Side-chain changes in a minibinder against glutathione peroxidase

The target is glutathione peroxidase: MSEDQISNVPPNQLSIDPRSPVYDEEVLSRDVGIRFNGVEKTNVVEYNVAEGWVRVEVPTAKDRRGNPMVVKLSGAVEPYFRLAK

The starting minibinder is: SIERVFVKLKKVGKLIIIEIFDQNGNHKAEFPVGDDDKNEDIVQSITSALEVVYPKIRFSKKGKKIFLKHFIPAKKGKSSFFQIGNFAIFLSKQ

The two are predicted to dock like this:
């Protein structure tokens, strides 16, 4: 069954959190990169292209549960596959 | 030149969501701070999040006051600070 066309474009929304409804292990296995406002962005835990945002971890701060704090940034989002060639 | 940003606070349960808007009113960023967090954690959360949003931001701390050098109040209402927990966050005027 090959419903997945070979796509060079990651999905509109994606999260690295396995509990998220937009988690997709197969997509994530293709080494997804994110450009945000034209610049490579690291520590991205979730994005949405149509809505124009990324959620990024902040390396030096913790939330109330001791997890890295997450900041939502609004802007132009361009996901891409690093393993496409 | 100093980038103008506008700051708004929104309370959601036990969290205070700090929302940042550009000069046109467009949403640029948001992040949470616990209303009852320890002072050090509040300062760390605010300063760390602001560095992600504006890497060139300058700030200083004096006791329970935090001064943001490049932030300007959104409204002419003369209020140039807001409070989170025990901290007063002061904005600059330009």
């Amino acid at each position: 069954m090959s419903e997945d066309q070979i796509s060079n474009v990651p999905p509109n929304q994606l999260s690295i959190d396995p509990r998220s409804p937009v988690y997709d292990e197969e997509v994530l296995s293709r080494d997804v990169g994110i450009r945000f406002n034209g610049v490579e962005k690291t520590n991205v835990v979730e994005y949405n292209v149509a809505e124009g945002w990324v959620r990024v971890e902040v390396p030096t701060a913790k939330d109330r549960r001791g997890n890295p704090m997450v900041v939502k940034l609004s802007g132009a989002v361009e996901p891409y596959f690093r393993l496409a060639k | 030149s100093i980038e103008r940003v506008f700051v708004k606070l929104k309370k959601v349960g036990k969290l205070i969501i700090i929302e940042i808007f550009d000069q046109n009113g467009n949403h640029k960023a948001e992040f949470p701070v616990g209303d009852d967090d320890k002072n050090e954690d509040i300062v760390q959360s605010i300063t760390s999040a602001l560095e992600v949003v504006y890497p060139k931001i300058r700030f200083s701390k004096k006791g329970k006051k935090i001064f943001l050098k490049h932030f300007i109040p959104a409204k002419k209402g003369k209020s140039s600070f807001f409070q989170i927990g025990n901290f007063a966050i002061f904005l600059s005027k330009q």

All structures and effects on binding described here are computed predictions, and none has been measured.

1. The first mutant changes binder Gln44 to Asn in helix 1, where the glutamine hydrogen-bonds to the backbone of target Thr60 and rests against target Thr60 and Ala61. Predicted affinity is higher, and this becomes the best design so far. Asn44 keeps the hydrogen bond but gives up the packing. In this setting, the shorter amide may make the same bond with less flexibility to lose.

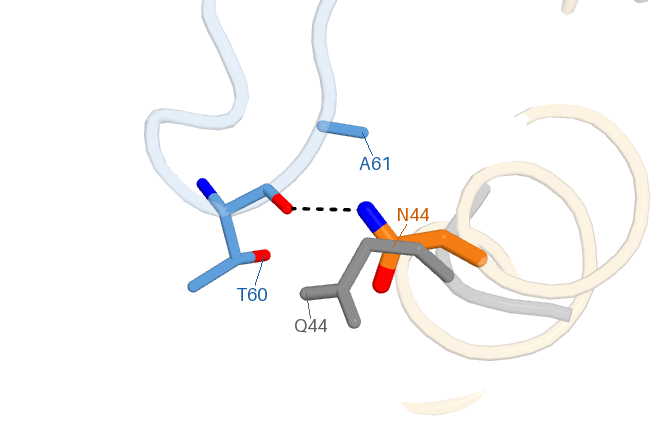
Gln44 to Asn beside target Thr60 and Ala61, with the old side chain gray, the new one orange and target residues blue. These views use one predicted model apiece and draw its polar contacts as dashes; the text follows the consensus of the predictions, so the two can differ.

2. This mutant combines Ala29 to Ile in strand 3, Asp37 to Ala in a loop and Ser48 to Thr in helix 1. Ala29 grazes target Lys72 and Leu73, Asp37 grazes target Arg64, and Ser48 hydrogen-bonds to target Thr60. Predicted affinity is much lower. Ile29 now lies against target Leu73 and Thr48 against target Met69, but the hydrogen bonds from binder positions 27, 44 and 48 disappear. The added branched side chains may displace these polar contacts, though no single change can be blamed.

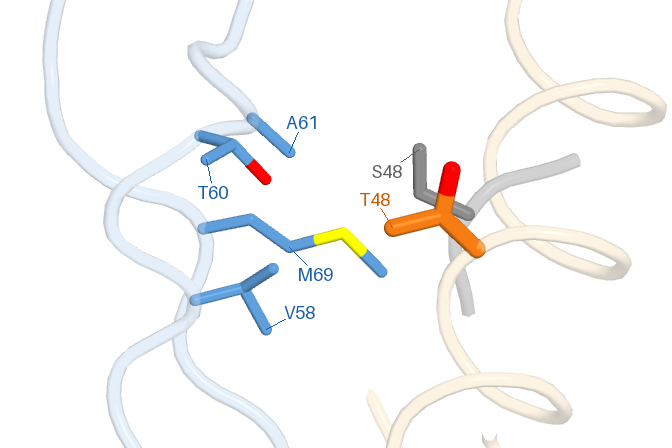
Ser48 to Thr, with target Val58, Thr60, Ala61 and Met69.

3. Glu30 to Pro in strand 3 comes with Asp36 to Ala in a loop. Glu30 pairs backbone to backbone with target Lys72 and packs against it, while Asp36 forms a salt bridge with target Arg64. The mutant has much lower predicted affinity and cannot be placed reliably on the target. Proline lacks a backbone NH and plausibly disrupts the strand pairing, and removing the charge may add to the damage.

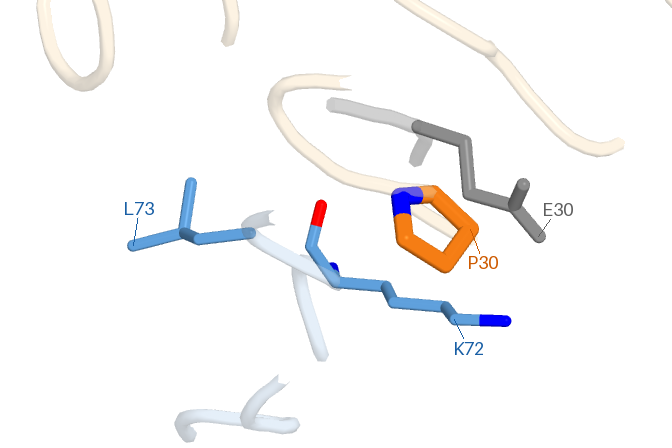
Glu30 to Pro, overlaid on the earlier design's pose near target Lys72 and Leu73.

4. Here the changes are Lys28 to Arg and Phe31 to Ile in strand 3, plus Asn44 to Gln. Lys28 pairs with the backbone of target Ser74, Phe31 leans on target Val71, and Asn44 bonds to the backbone of target Thr60. Predicted affinity comes out lower. The strand contacts persist and binder Val53 gains packing against target Leu73, but Gln44 hardly reaches target Thr60. That lost bond is a possible cause, in keeping with the first mutant.

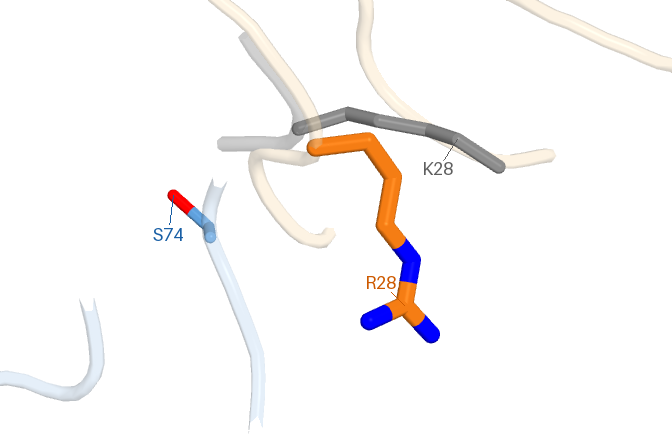
Lys28 to Arg beside target Ser74.

5. Lys28 to Arg is now paired with Ala49 to Leu in helix 1. Lys28 has its backbone bond to target Ser74, and Ala49 only brushes target Met69 and Val71. Predicted affinity is essentially unchanged, so neither is kept. Leu49 packs against target Val71, while binder Ala29, Phe31 and Asp37 gain contacts with target Leu73, Val70 and Arg64, respectively. Binder Asn44 and Ser48 lose their hydrogen bonds to target Thr60, which may cancel those gains.

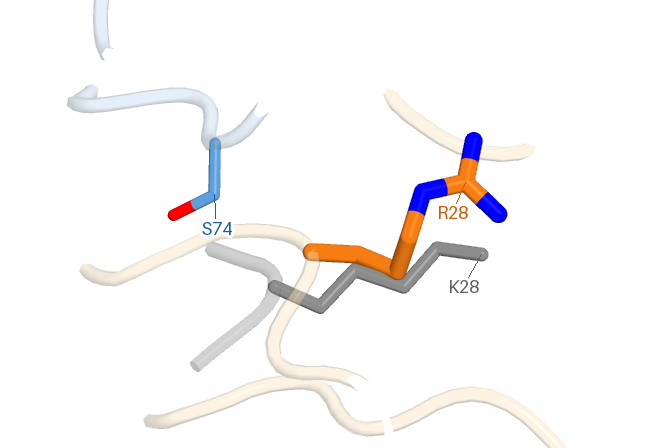
Lys28 to Arg, shown with target Ser74.

6. The next mutant carries Lys28 to Ile, at the position paired with target Ser74, and Phe81 to His, at a strand 4 position with no lasting target contact. Predicted affinity is higher, and both changes are carried forward. Ile28 keeps the backbone bond and His81 stays off the interface, so the contacts do not explain the gain. Isoleucine's preference for strands could help, but its effect cannot be separated from that of His81.

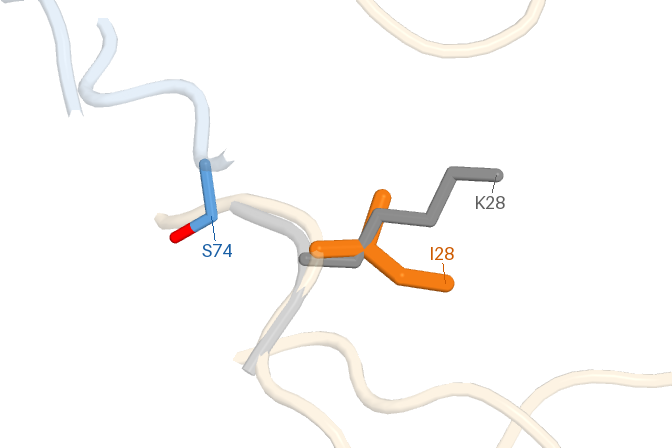
Lys28 to Ile next to target Ser74.

7. Val52 to Ala in helix 1 is combined with Lys93 to Asn in strand 5. Val52 sits against target Val58 and Leu73, whereas Lys93 has no consistent partner on the target. The result is much lower predicted affinity. Ala52 retains only target Val58, binder Pro32 leaves target Met69, and Asn44 loses its hydrogen bond. Reduced hydrophobic packing probably loosens the helix, although an indirect effect of Asn93 remains possible.

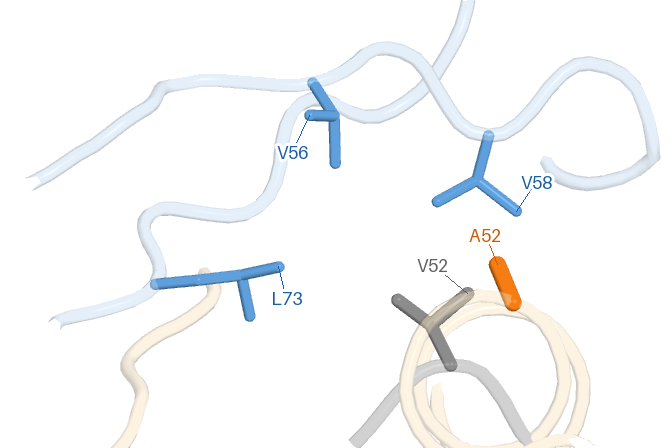
Val52 to Ala, with target Val56, Val58 and Leu73.

8. Glu30 to Ile is made alone, replacing the residue that pairs with and packs against target Lys72. Predicted affinity is far lower. The binder adopts a different pose, with Ile30 against target Ile16 and Asp17. Isoleucine usually suits a strand, so strand preference is apparently not enough here. An acidic side chain near the target lysine may help select the original pose.

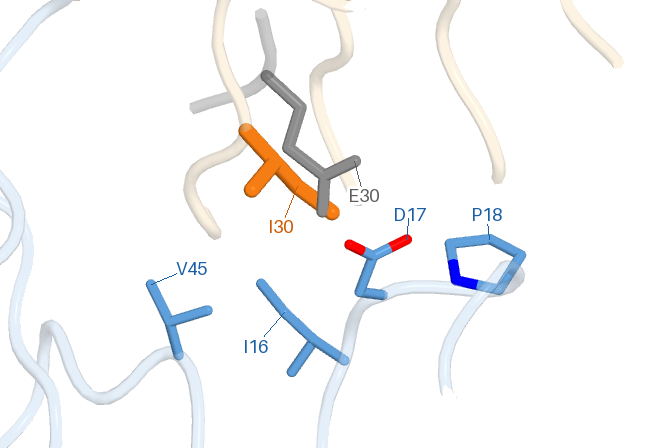
Glu30 to Ile near target Ile16, Asp17, Pro18 and Val45, with the old binder overlaid on the new pose.

9. Lys14 to Gly removes a loop side chain that just reaches target Arg64. This gives lower predicted affinity. Gly14 makes a backbone hydrogen bond to that arginine, but binder Pro32 and Ala49 both lose their packing against target Met69. Extra loop flexibility and the lost packing may outweigh any benefit from removing a positive charge near the arginine.

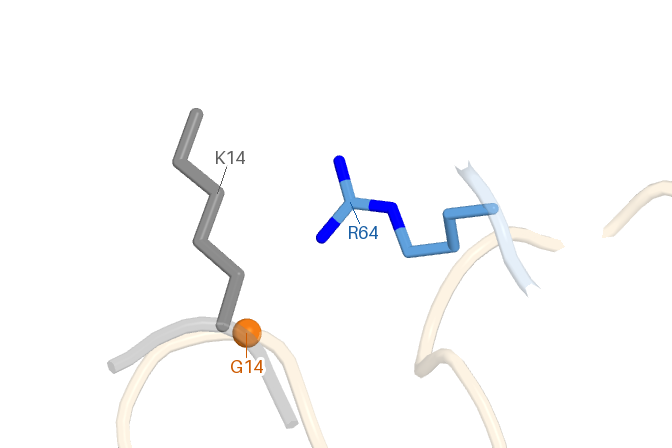
Lys14 to Gly beside target Arg64.

10. Pro32 to Met in strand 3 accompanies Ser48 to Asn. The proline rests on target Met69 and the serine hydrogen-bonds to target Thr60. Predicted affinity stays about level, and the best design so far stands. Met32 has no steady target contact, Asn48 packs against target Ala61, and Asn44 loses its hydrogen bond. Compensation may come from binder Asp37 forming a salt bridge with target Arg64 and binder Ser45 settling against target Met69.

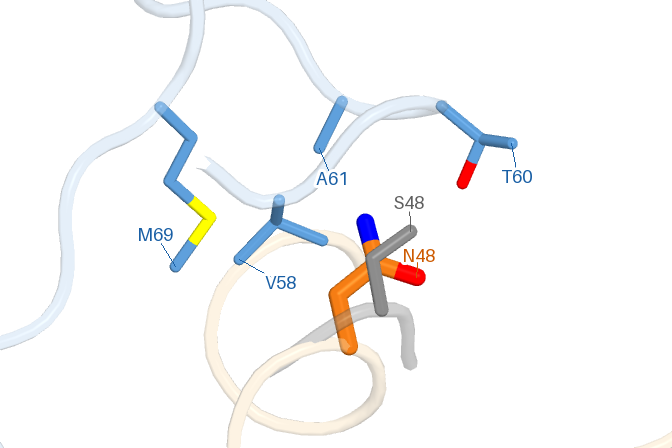
Ser48 to Asn, with target Val58, Thr60, Ala61 and Met69.

11. Leu15 to Tyr alters a strand 2 residue that makes no regular contact with the target. Predicted affinity is lower. The tyrosine skims target Asp63 and Arg65, and binder Val52 gains packing against target Val71. These contacts do not account for the loss; perhaps leucine better suits the binder's own fold.

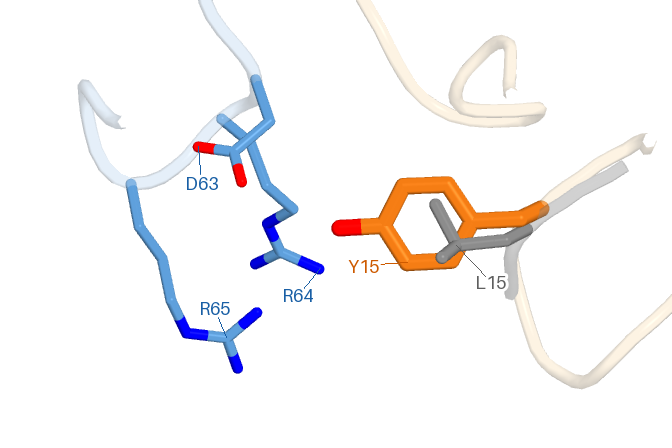
Leu15 to Tyr near target Asp63, Arg64 and Arg65.

12. This mutant has Glu30 to Tyr and, in helix 1, Val53 to Trp. Glu30 is the strand partner of target Lys72, and Val53 lightly touches target Val71 and Leu73. Much lower predicted affinity follows, with no dependable binding pose. Losing the acid at position 30 fits the earlier results, but either large ring could also crowd the interface.

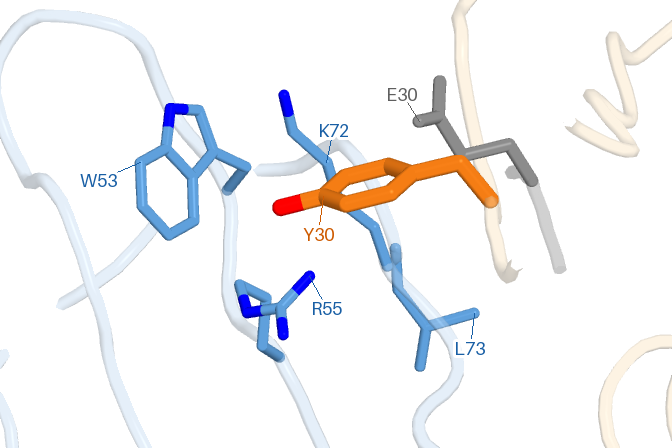
Glu30 to Tyr, overlaid on the earlier design's pose with the target's Trp53, Arg55, Lys72 and Leu73.

13. Ile28 to Lys and Asn44 to Gln are joined by Ser45 to Arg in helix 1. Ile28 and Asn44 bond to the backbones of target Ser74 and Thr60, respectively, while Ser45 brushes target Ala61, Lys62 and Met69. Together they give lower predicted affinity. Arg45 packs against target Lys62, Asp63 and Met69, but Gln44 makes no hydrogen bond, and binder Pro32 and Ala49 come away from target Met69. The reversions at 28 and 44 may cost more than the arginine supplies.

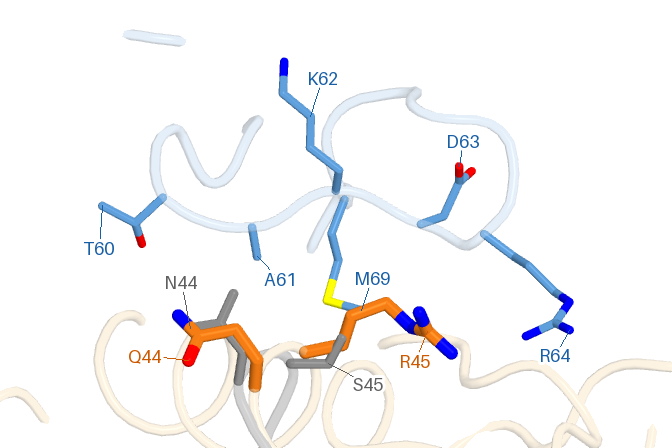
Ser45 to Arg and Asn44 to Gln beside target Thr60 through Arg64 and Met69.

14. Next come Leu15 to Glu, His27 to Tyr and Ala29 to Asp. Leu15 has no steady target contact, the loop residue His27 hydrogen-bonds to target Ser74 through backbone and side chain, and Ala29 grazes target Lys72 and Leu73. Predicted affinity is far lower, and no clear pose emerges. A charge beside the hydrophobic target Leu73 and the loss of histidine's bonding are both plausible causes, but neither is tested alone.

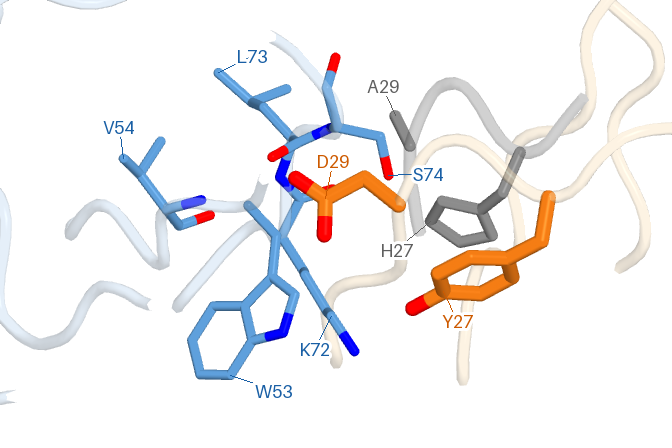
Ala29 to Asp and His27 to Tyr, overlaid on the earlier design's pose near target Lys72, Leu73 and Ser74.

15. Lys14 to Asp, His27 to Leu and Ser45 to Gln are made together. Lys14 is at the edge of contact with target Arg64, His27 bonds to target Ser74, and Ser45 skims target Ala61, Lys62 and Met69. Predicted affinity ends up lower. Asp14 gains a backbone hydrogen bond to target Arg64, and Gln45 bonds to the backbone of target Lys62 and lies against target Met69. However, Leu27 loses the bonds to target Ser74 and binder Pro32 leaves target Met69, which may matter more.

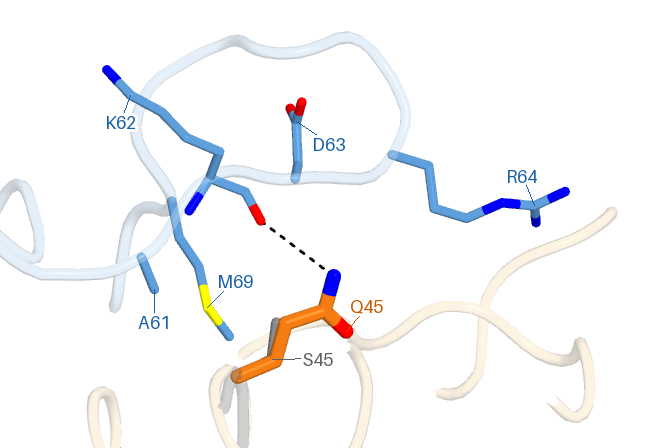
Ser45 to Gln, with target Ala61 through Arg64 and Met69.

16. Glu30 to Asp shortens the acidic residue that pairs with and rests against target Lys72. There is no appreciable change in predicted affinity, and Glu30 stays. Asp30 holds the backbone bond without the packing. Set against the proline, isoleucine and tyrosine mutants, this suggests that charge or polarity counts for more here than length.

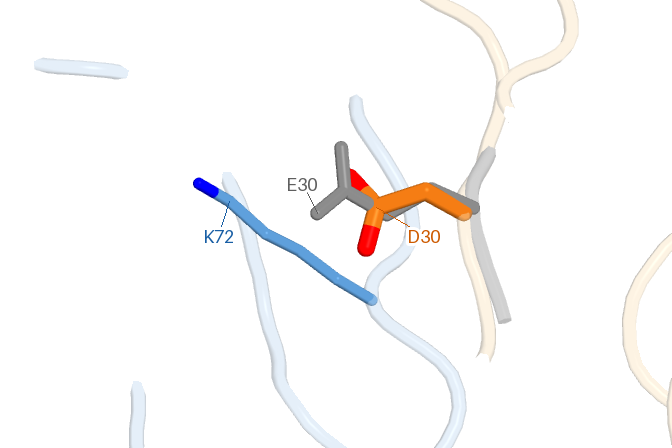
Glu30 to Asp beside target Lys72.

17. Ile28 to Leu moves the side-chain branch at the position paired with target Ser74. The leucine version has lower predicted affinity. The backbone bond survives, but binder Pro32 and Ala49 no longer pack against target Met69. Since the two residues are similarly hydrophobic, isoleucine's branching next to the backbone may be what holds the strand in a favorable shape.

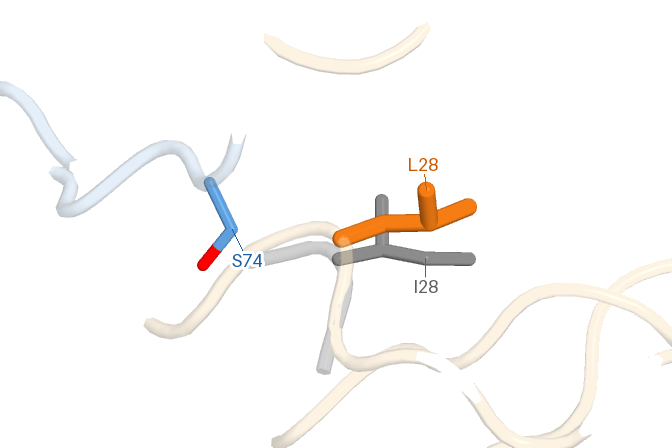
Ile28 to Leu next to target Ser74.

18. Asn44 to Gln and Ser45 to Arg are combined with Ser80 to Val in strand 4. Asn44 bonds to the backbone of target Thr60, Ser45 lightly touches target Ala61, Lys62 and Met69, and Ser80 has no lasting target contact. Predicted affinity is higher, and all three are kept. Gln44 retains the bond, while Arg45 bonds to the backbone of target Lys62 and packs against target Asp63 and Met69. Binder Asp37 gains a salt bridge to target Arg64 and binder Ser48 a bond to the backbone of target Thr60, though binder Pro32 and Ala49 leave target Met69. Val80 stays off the interface. Mutant 13 has the same helix changes, so their value seems to depend on Ile28, Val80 or both.

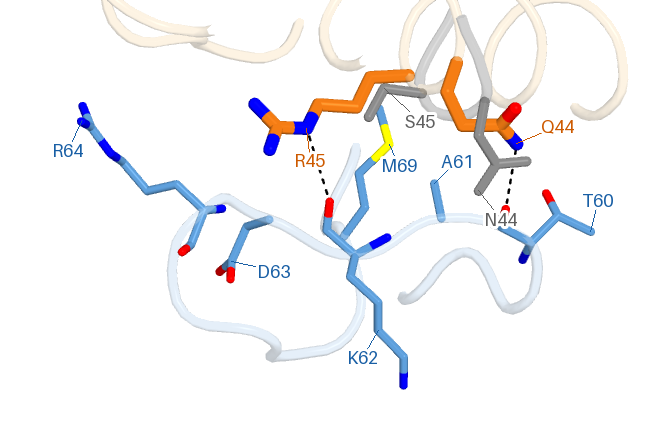
Ser45 to Arg and Asn44 to Gln, with target Thr60 through Arg64 and Met69.

Mutant 18 is the best design overall, with much higher predicted affinity than the start. Its net changes are Lys28 to Ile, Ser45 to Arg, Ser80 to Val and Phe81 to His.

Its sequence is: SIERVFVKLKKVGKLIIIEIFDQNGNHIAEFPVGDDDKNEDIVQRITSALEVVYPKIRFSKKGKKIFLKHFIPAKKGKSVHFQIGNFAIFLSKQ

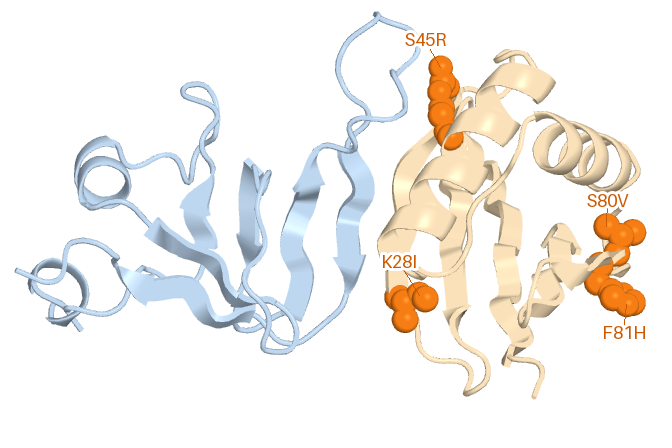
The whole final complex, with the target pale blue, the binder pale orange and side chains that differ from the start as orange spheres.

Against this target, the predictions favor a binder strand whose positions 28 and 30 pair with the backbones of target Ser74 and Lys72. Isoleucine does better than leucine at 28, and either Glu or Asp serves at 30. On either side, binder His27 hydrogen-bonds to target Ser74, and binder Phe31 covers target Met69 and Val71.

In the binder's helix, the favored arrangement has an amide at 44 and serine at 48 bonding to target Thr60, arginine at 45 reaching target Lys62 and Asp63, and a hydrophobic valine at 52 against target Val58. The choice between Asn and Gln at 44 appears to depend on the rest of the sequence. Acidic binder residues at 36 and 37 complement target Arg64.

The predictions disfavor isoleucine at binder position 30, glycine at 14 and tyrosine at 15. They also go against combinations that put proline or tyrosine at 30, replace His27, enlarge or charge Ala29, or shrink Val52. Added packing brings no predicted gain in the mutants that give up hydrogen bonds to target Thr60 or Ser74, so those bonds are worth preserving first.